# Reading a nanobody's interface with profilin, substitution by substitution

The starting design is a 125-residue nanobody set against both ends of the chain of profilin, an actin-binding protein, from Palpitomonas bilix. Every structure and ranking here comes from computation, and none has been checked by experiment.

Target sequence: MNSWKKLLVERLIEEDGAKGAVIWGLDGSVCACAGMSGSEAEFMEVDRVLEDPAEAKLRGVFLNGERFTVLSAPSGQCLKAICGDVVLTAAKSRTTIIAAMHTVSSDKLITTSGKGAEELAQELRESDC

Starting nanobody: QVQLVESGGGSVQAGGSLRLSCAASGYTDTILTVGWFRQAPGKEREGVAALATFGGRTYYADSVKGRFTVSLDNAKNTVYLQMNSLKPEDTALYYCAAGRRFRADRIFKGDYDYWGQGTQVTVSA

Predicted starting complex, target first:
């Protein structure tokens, strides 16, 4: 098992409760995934949104046939979007894009939805990754 | 579970050098930081040096900058501390530590999850 898969499972699935997650390299290669396939289409859409948040706020985020409404997309580094009861979080480091999906609950919305992806991306940025 | 075993401690005269080693075993895949701490008799354990396992960024306490170098050999799962220009005030029990989270702004014992038993360094005047 590669180090990316262990990080994904421990930090995003087990600790943060994501129902699906993926770590991509900036070229769209899948470093690790679980519960999400990390397809080229998923990567391109998330990358599009991070590169142009204003356009994504107008148009939405389209993943696997569903339209997510953008809740927050500051600075091209982070994205939070929602479709029904599913929240998509994406965060970018110098070398990766990390995405996770969570099912909304009142406790999760208040404290923890997407925190794992954001924290891991920030820790990687601080280590120059 | 991660196990850490330090070696390389000993006695040296001021101005001398030592290299400490820390062999890591177990579930090391999620370790994001490794570091060295030291504790002199009657004092608090203090951070000496740390290294991010992704990216390789290093951090040093002001008291050791320019004299100590931390490094990691991933193939051997071994962390090193090269200590040059040693001073009597460097005398301490040196601990290797590993953590699952990374902080760029400090070397603080509370950020580390796994610890070795320590290796003694004694620097005589």
């Amino acid at each position: 098992m590669n180090s990316w898969k262990k990080l994904l499972v421990e930090r995003l699935i087990e600790e943060d409760g994501a129902k699906g997650a993926v770590i991509w390299g900036l070229d769209g290669s899948v470093c690790a995934c679980a519960g999400m396939s990390g397809s080229e289409a998923e990567f391109m859409e998330v990358d599009r949104v991070l590169e142009d948040p204003a356009e994504a706020k107008l148009r939405g985020v389209f993943l696997n046939g569903e339209r997510f409404t953008v809740l927050s997309a500051p600075s091209g580094q982070c994205l939070k979007a929602i479709c029904g009861d599913v929240v998509l979080t994406a965060a970018k480091s110098r070398t990766t894009i990390i995405a996770a999906m969570h099912t909304v609950s009142s406790d999760k919305l208040i404290t923890t939805s997407g925190k794992g992806a954001e924290e891991l991306a920030q820790e990687l940025r601080e280590s120059d990754c | 579970q991660v196990q850490l075993v330090e070696s390389g401690g000993g006695s040296v005269q001021a101005g001398g050098s030592l290299r400490l080693s820390c062999a890591a075993s177990g579930y090391t895949d999620t370790i994001l930081t490794v570091g060295w701490f030291r504790q002199a008799p009657g004092k608090e354990r203090e951070g000496v040096a740390a290294l991010a396992t992704f990216g390789g960024r290093t951090y040093y306490a002001d008291s050791v900058k320019g004299r100590f170098t931390v490094s990691l050999d991933n193939a051997k799962n071994t962390v090193y501390l090269q200590m040059n220009s040693l001073k009597p005030e460097d005398t301490a029990l040196y601990y290797c530590a590993a953590g699952r989270r990374f902080r760029a702004d400090r070397i603080f014992k509370g950020d580390y999850d796994y610890w070795g038993q320590g290796t003694q360094v004694t620097v005589s005047a």

Residues are numbered sequentially along each chain, without an antibody numbering scheme. The nanobody's CDR1 lies on the target's first helix, where binder residues D29, T30 and L32 cover the stretch from S3 to E10. In CDR2, F54 rests on the target's W4, L7 and L124, while R57 forms a salt bridge with D128. CDR3 brings R100 and R101 to target glutamates and F102 to the last helix. All substitutions are in the nanobody, and each round is compared with the best design so far.

## Round 1: T30K and L32I

What happens when CDR1 takes a lysine at 30 and an isoleucine at 32? The design ranks far worse, with no reliable pose. T30 originally touches the target's K6 and L7 and hydrogen-bonds to E10, while L32 meets L7. Lysine might pair with E10 but could also repel K6, and this round cannot separate the two substitutions.

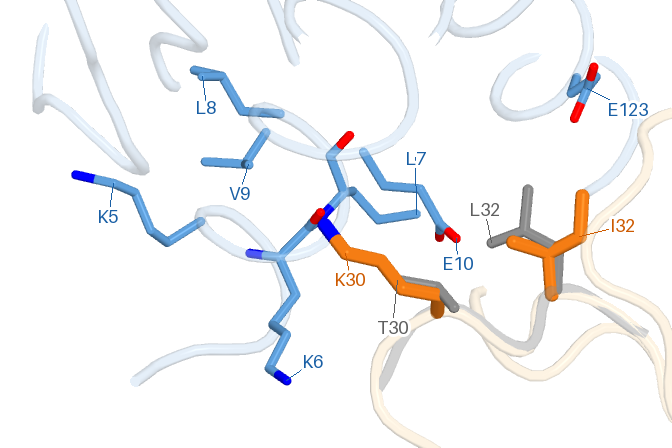
T30K and L32I overlaid on the earlier pose near K6, L7 and E10, with old side chains gray, new ones orange and target residues blue. These views use one predicted model apiece and draw its polar contacts as dashes; only those that persist from model to model count as bonds in the text.

## Round 2: V34M and G55S

How do a methionine in CDR1 and a serine in CDR2 fare? They rank far worse, and the nanobody's placement becomes uncertain. V34 has no consistent target contact, and G55 only grazes the target's S127 and C129. Such sparse contacts do not explain the result.

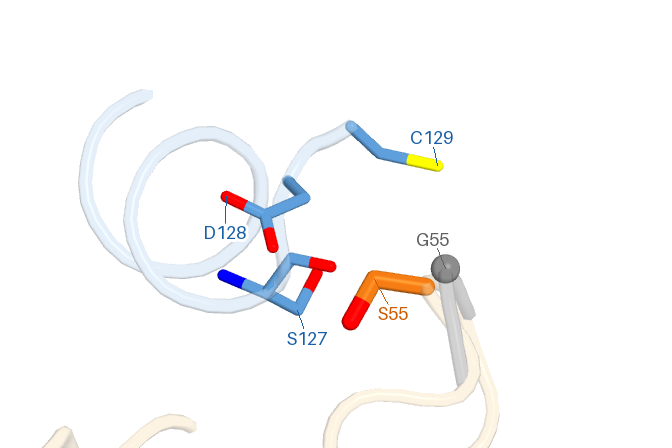
G55S overlaid on the earlier pose beside target S127, D128 and C129.

## Round 3: L32I

What does L32I do alone? It ranks far worse, again without a dependable pose. Isoleucine is as hydrophobic as leucine but branches closer to the backbone, so the fit against the target's L7 probably depends on shape. This substitution suffices to account for round 1, leaving T30K unjudged.

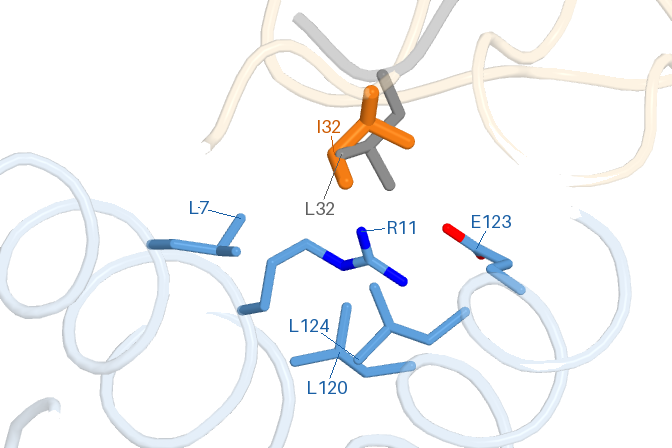
L32I with target L7, R11, L120, E123 and L124.

## Round 4: G55S and G110L

And if G55S is paired with a leucine at 110 in CDR3? This design ranks better and becomes the best so far. S55 hydrogen-bonds to the backbone of the target's S127, while position 110 has no steady target contact before or after. Nearby, the binder's R57 shifts toward D128 and gives up its bond to the E126 backbone, and F54 leaves L124. Binder L32 gains contact with E123, and N74 bonds to N2.

The serine's bond is a plausible contributor, though L110 may act indirectly. Since serine is tolerated here, suspicion for round 2 falls on V34M.

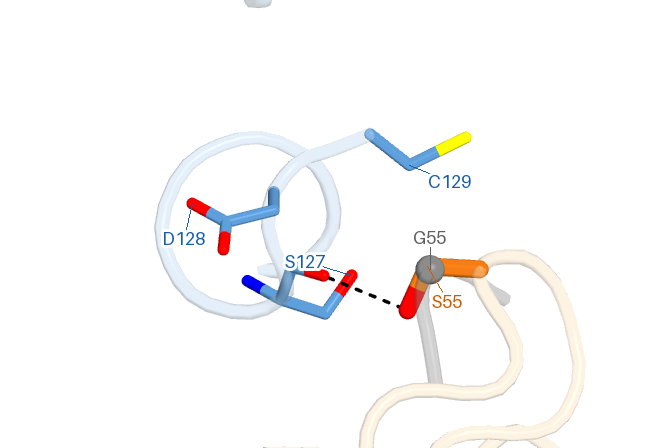
G55S beside target S127, D128 and C129.

## Round 5: F54E and R101Y

What follows from glutamate at 54 in CDR2 and tyrosine at 101 in CDR3? The ranking is far worse, and no clear binding position emerges. F54 lies against the target's N2, S3, W4 and L7, a partly hydrophobic patch likely to suit a charge poorly. R101 bridges to E119 and E123 despite the target's like-charged R11 nearby, and tyrosine cannot make salt bridges. Either loss could be responsible.

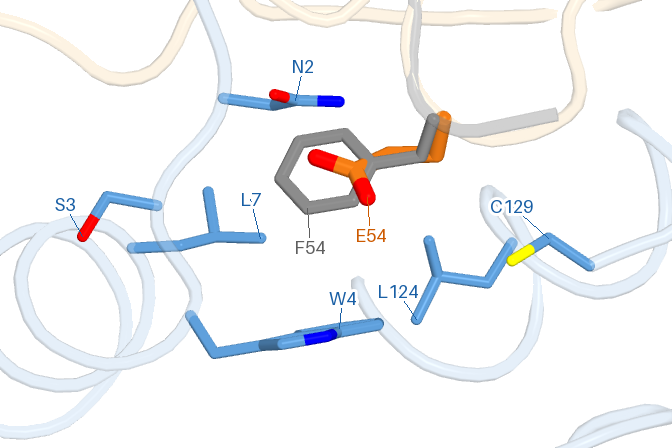
F54E overlaid on the earlier pose near target N2, S3, W4 and L7.

## Round 6: S55T

How does threonine compare with serine at 55? It ranks far worse, leaving the pose unresolved. Threonine keeps the hydroxyl that could bond to the target's S127 backbone but adds a methyl group. That branch may crowd the site or strain a loop that accepts glycine and serine.

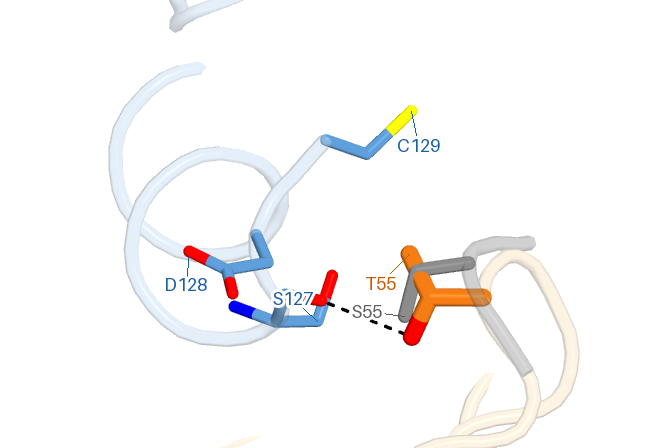
S55T beside target S127, D128 and C129.

## Round 7: T28I and I31F

What comes of making two CDR1 side chains larger? T28I with I31F ranks far worse, and the model cannot place the nanobody with confidence. In the best design so far, T28 brushes the target's M1 and I31 rests against it. Hydrophobic groups generally suit methionine, so the trouble may lie in bulk or loop shape, at either position.

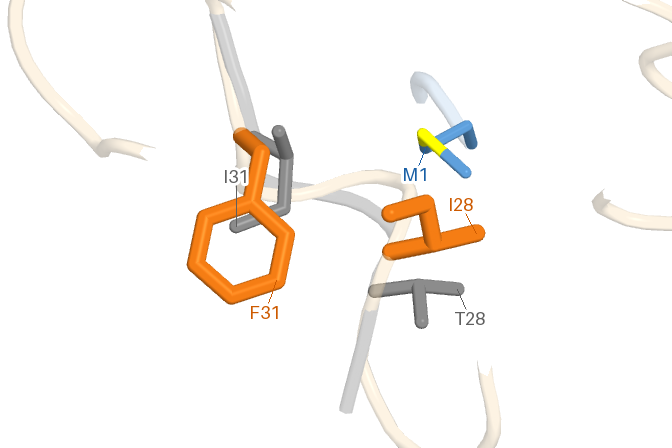
T28I and I31F overlaid on the earlier pose with target M1.

## Round 8: V34L and F102I

What about exchanging hydrophobic residues in CDR1 and CDR3? The pair ranks far worse and yields no trustworthy pose. V34 by now touches the target's M1. F102 lies across E123, E126 and S127, with its backbone hydrogen-bonded to E123. Isoleucine may cover that surface less well than a flat ring, or position 34 may resist enlargement, as round 2 also suggests.

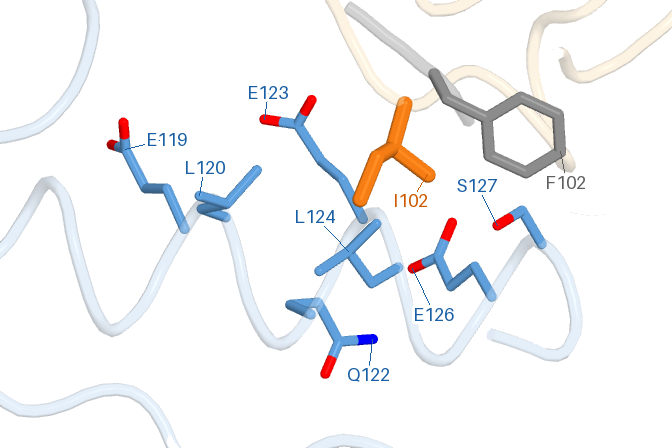
F102I overlaid on the earlier pose near target E123, E126 and S127.

## Round 9: R100Q and R101T

Suppose both of these CDR3 arginines become neutral and polar: what then? The design ranks far worse, with no settled pose. R100 forms salt bridges with the target's E10 and E15, and R101 with E119 and E123. The replacements remove like charge near the target's R11, but losing the attraction to both helices probably outweighs that relief.

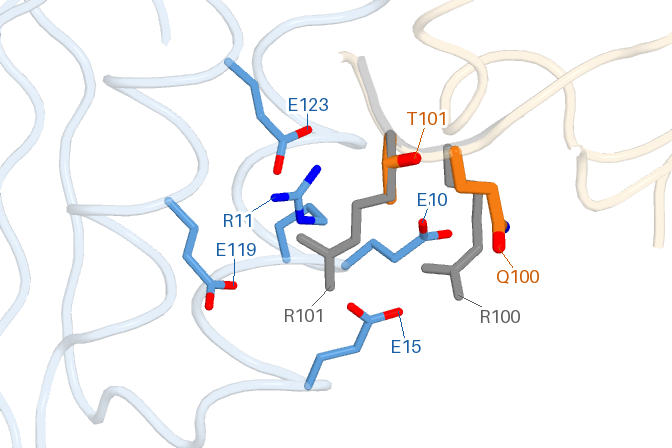
R100Q and R101T overlaid on the earlier pose with target E10, R11, E15, E119 and E123.

## Round 10: A104R

What does an arginine at 104 in CDR3 bring? The design ranks far better, and the substitution is carried forward. Alanine and arginine make the same backbone hydrogen bond to the target's E126, and no new salt bridge appears. Elsewhere, binder S55 gains contact with C129, R57 and F102 lose some packing, and the binder's D105 no longer sits close to the like-charged E126.

The gain belongs to A104R, though the contacts only partly explain it. A more favorable charge balance near E126 is a reasonable inference.

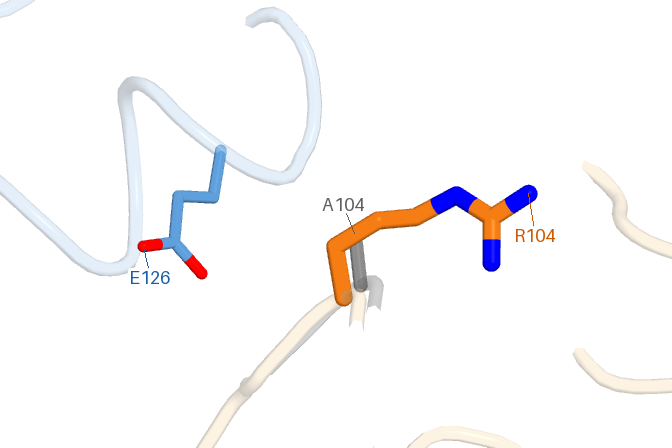
A104R with target E126.

## Round 11: S55L and R103V

How do hydrophobic residues fare at 55 in CDR2 and 103 in CDR3? They rank far worse, and the pose becomes doubtful. Leucine lacks the hydroxyl of S55, which bonds to the target's S127 backbone, and needs more room beside C129. R103 only skims E126, but valine removes a positive charge near that acid, so both may contribute.

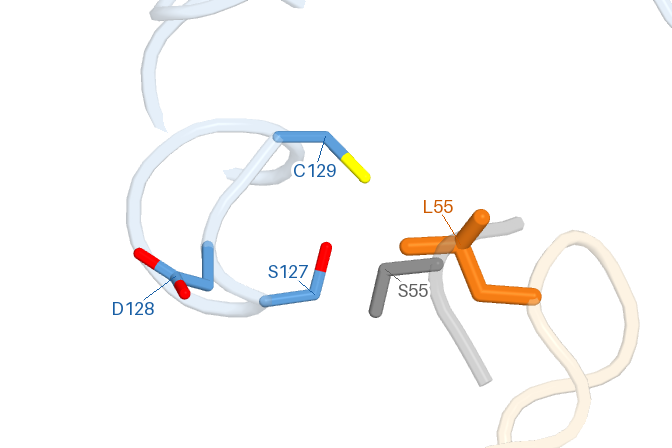
S55L beside target S127, D128 and C129.

## Round 12: L32Y and R104N

What is the effect of tyrosine at 32 together with asparagine at 104? This variant ranks far worse, with no convincing pose. L32 sits between the target's L7 and E123, where a ring may not fit. Asparagine could keep the backbone bond to E126 but gives up the charge added in round 10. Neither effect is isolated.

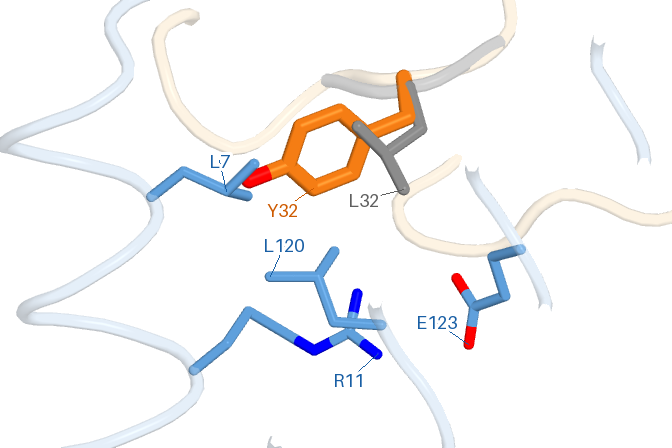
L32Y overlaid on the earlier pose with target L7, R11, L120 and E123.

## Round 13: S55F and R57L

What if CDR2 presents phenylalanine and leucine to the target's tail? It ranks far worse, and the nanobody finds no well-defined position. The new side chains can supply neither a hydrogen bond to the target's S127 nor the salt bridge that R57 makes with D128. This stretch seems to favor polar partners.

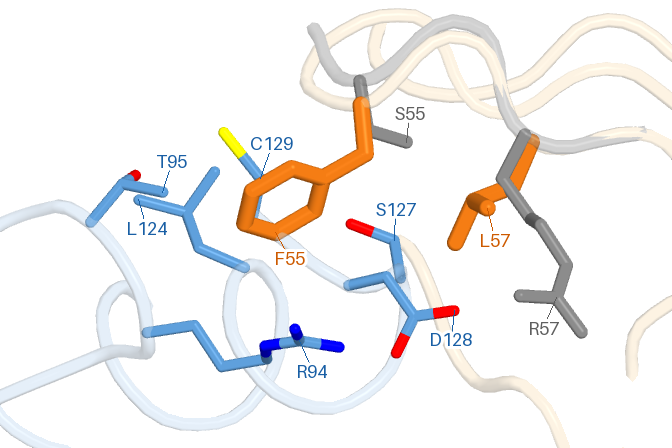
S55F and R57L overlaid on the earlier pose near target S127, D128 and C129.

## Round 14: D29E and G99A

What does one extra carbon do at both 29 in CDR1 and 99 in CDR3? The result ranks better and is the new best design so far. E29 repeats what D29 does, touching the target's S3 and K6, with a backbone bond to S3 and a salt bridge to K6. Position 99 has no steady target contact either way, and hydrogen bonds from binder N74 to N2, R100 to R11 and R104 to E126 disappear.

The contacts do not explain the gain. Glutamate may reach K6 more comfortably, or alanine may stiffen CDR3.

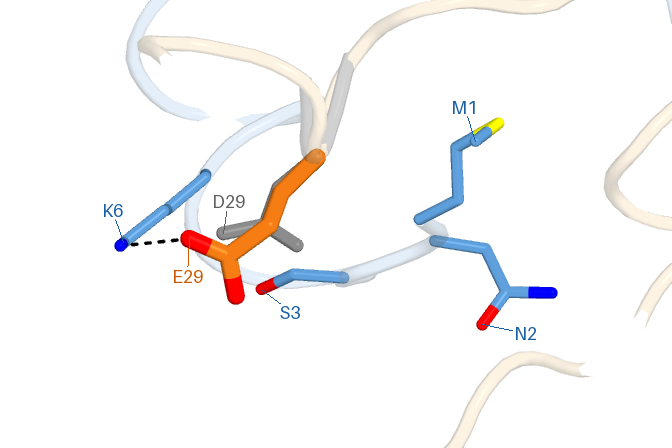
D29E with target M1, N2, S3 and K6.

## Round 15: Y27R and Y59H

How do arginine at 27 in CDR1 and histidine at 59 in CDR2 compare with the tyrosines? They rank far worse. Y27 lightly touches the target's K6 and E10, whereas R27 forms salt bridges with E10 and E14. H59 loses the faint contact Y59 has with E126 and S127. Elsewhere, binder R103 gains a salt bridge with E123, but R104 approaches the target's like-charged R94 and S55 leaves C129.

Those drawbacks may matter, or the tyrosines may support the loops. Added salt bridges alone do not ensure a better ranking.

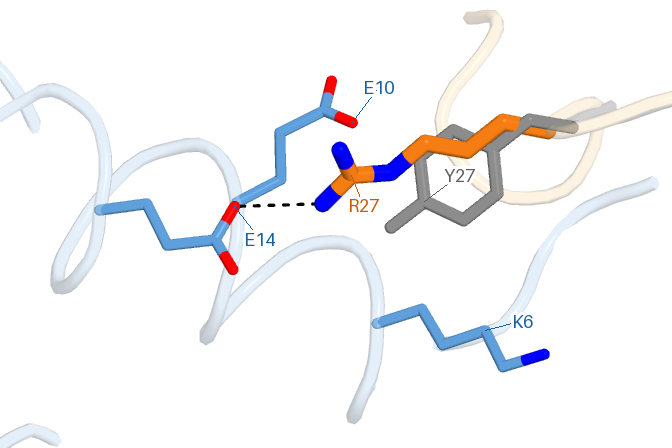
Y27R with target K6, E10 and E14.

## What this target asks of a binder

The best design overall comes from round 14 and carries D29E, G55S, G99A, A104R and G110L. It ranks far better than the start, and its interface is predicted with confidence.

Final nanobody: QVQLVESGGGSVQAGGSLRLSCAASGYTETILTVGWFRQAPGKEREGVAALATFSGRTYYADSVKGRFTVSLDNAKNTVYLQMNSLKPEDTALYYCAAARRFRRDRIFKLDYDYWGQGTQVTVSA

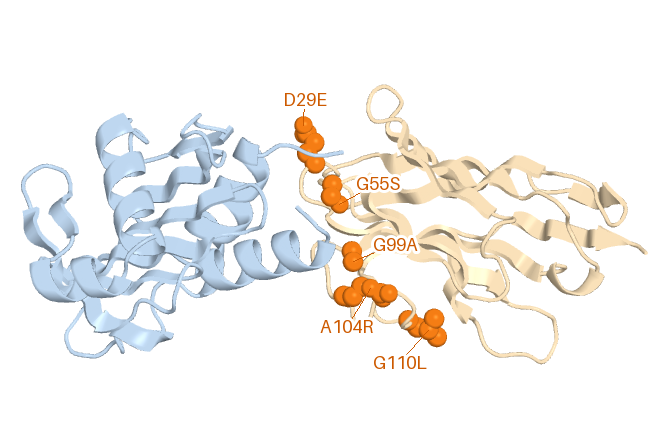
The final complex, with the target pale blue, the binder pale orange and side chains that differ from the start as orange spheres.

The predictions favor a binder that spans the target's first and last helices. In CDR1, that means an acid at 29 for the target's K6, threonine at 30 for E10 and leucine at 32 against L7. In CDR2, it means an aromatic ring at 54 over W4 and L7, a small serine at 55 for the S127 backbone and arginine at 57 for D128. Framework residues L72, N74 and N77 meet the target's M1.

In CDR3, the favored design has arginines at 100 and 101 facing the target's E10, E119 and E123, phenylalanine at 102 along the last helix, and arginine at 104.

The clearest single-substitution evidence supports that last arginine and warns against branching near the backbone at 32 and 55. Paired substitutions suggest, less firmly, avoiding extra bulk at 34 and 55, a charge at 54, and removal of the arginines that face the target's acids.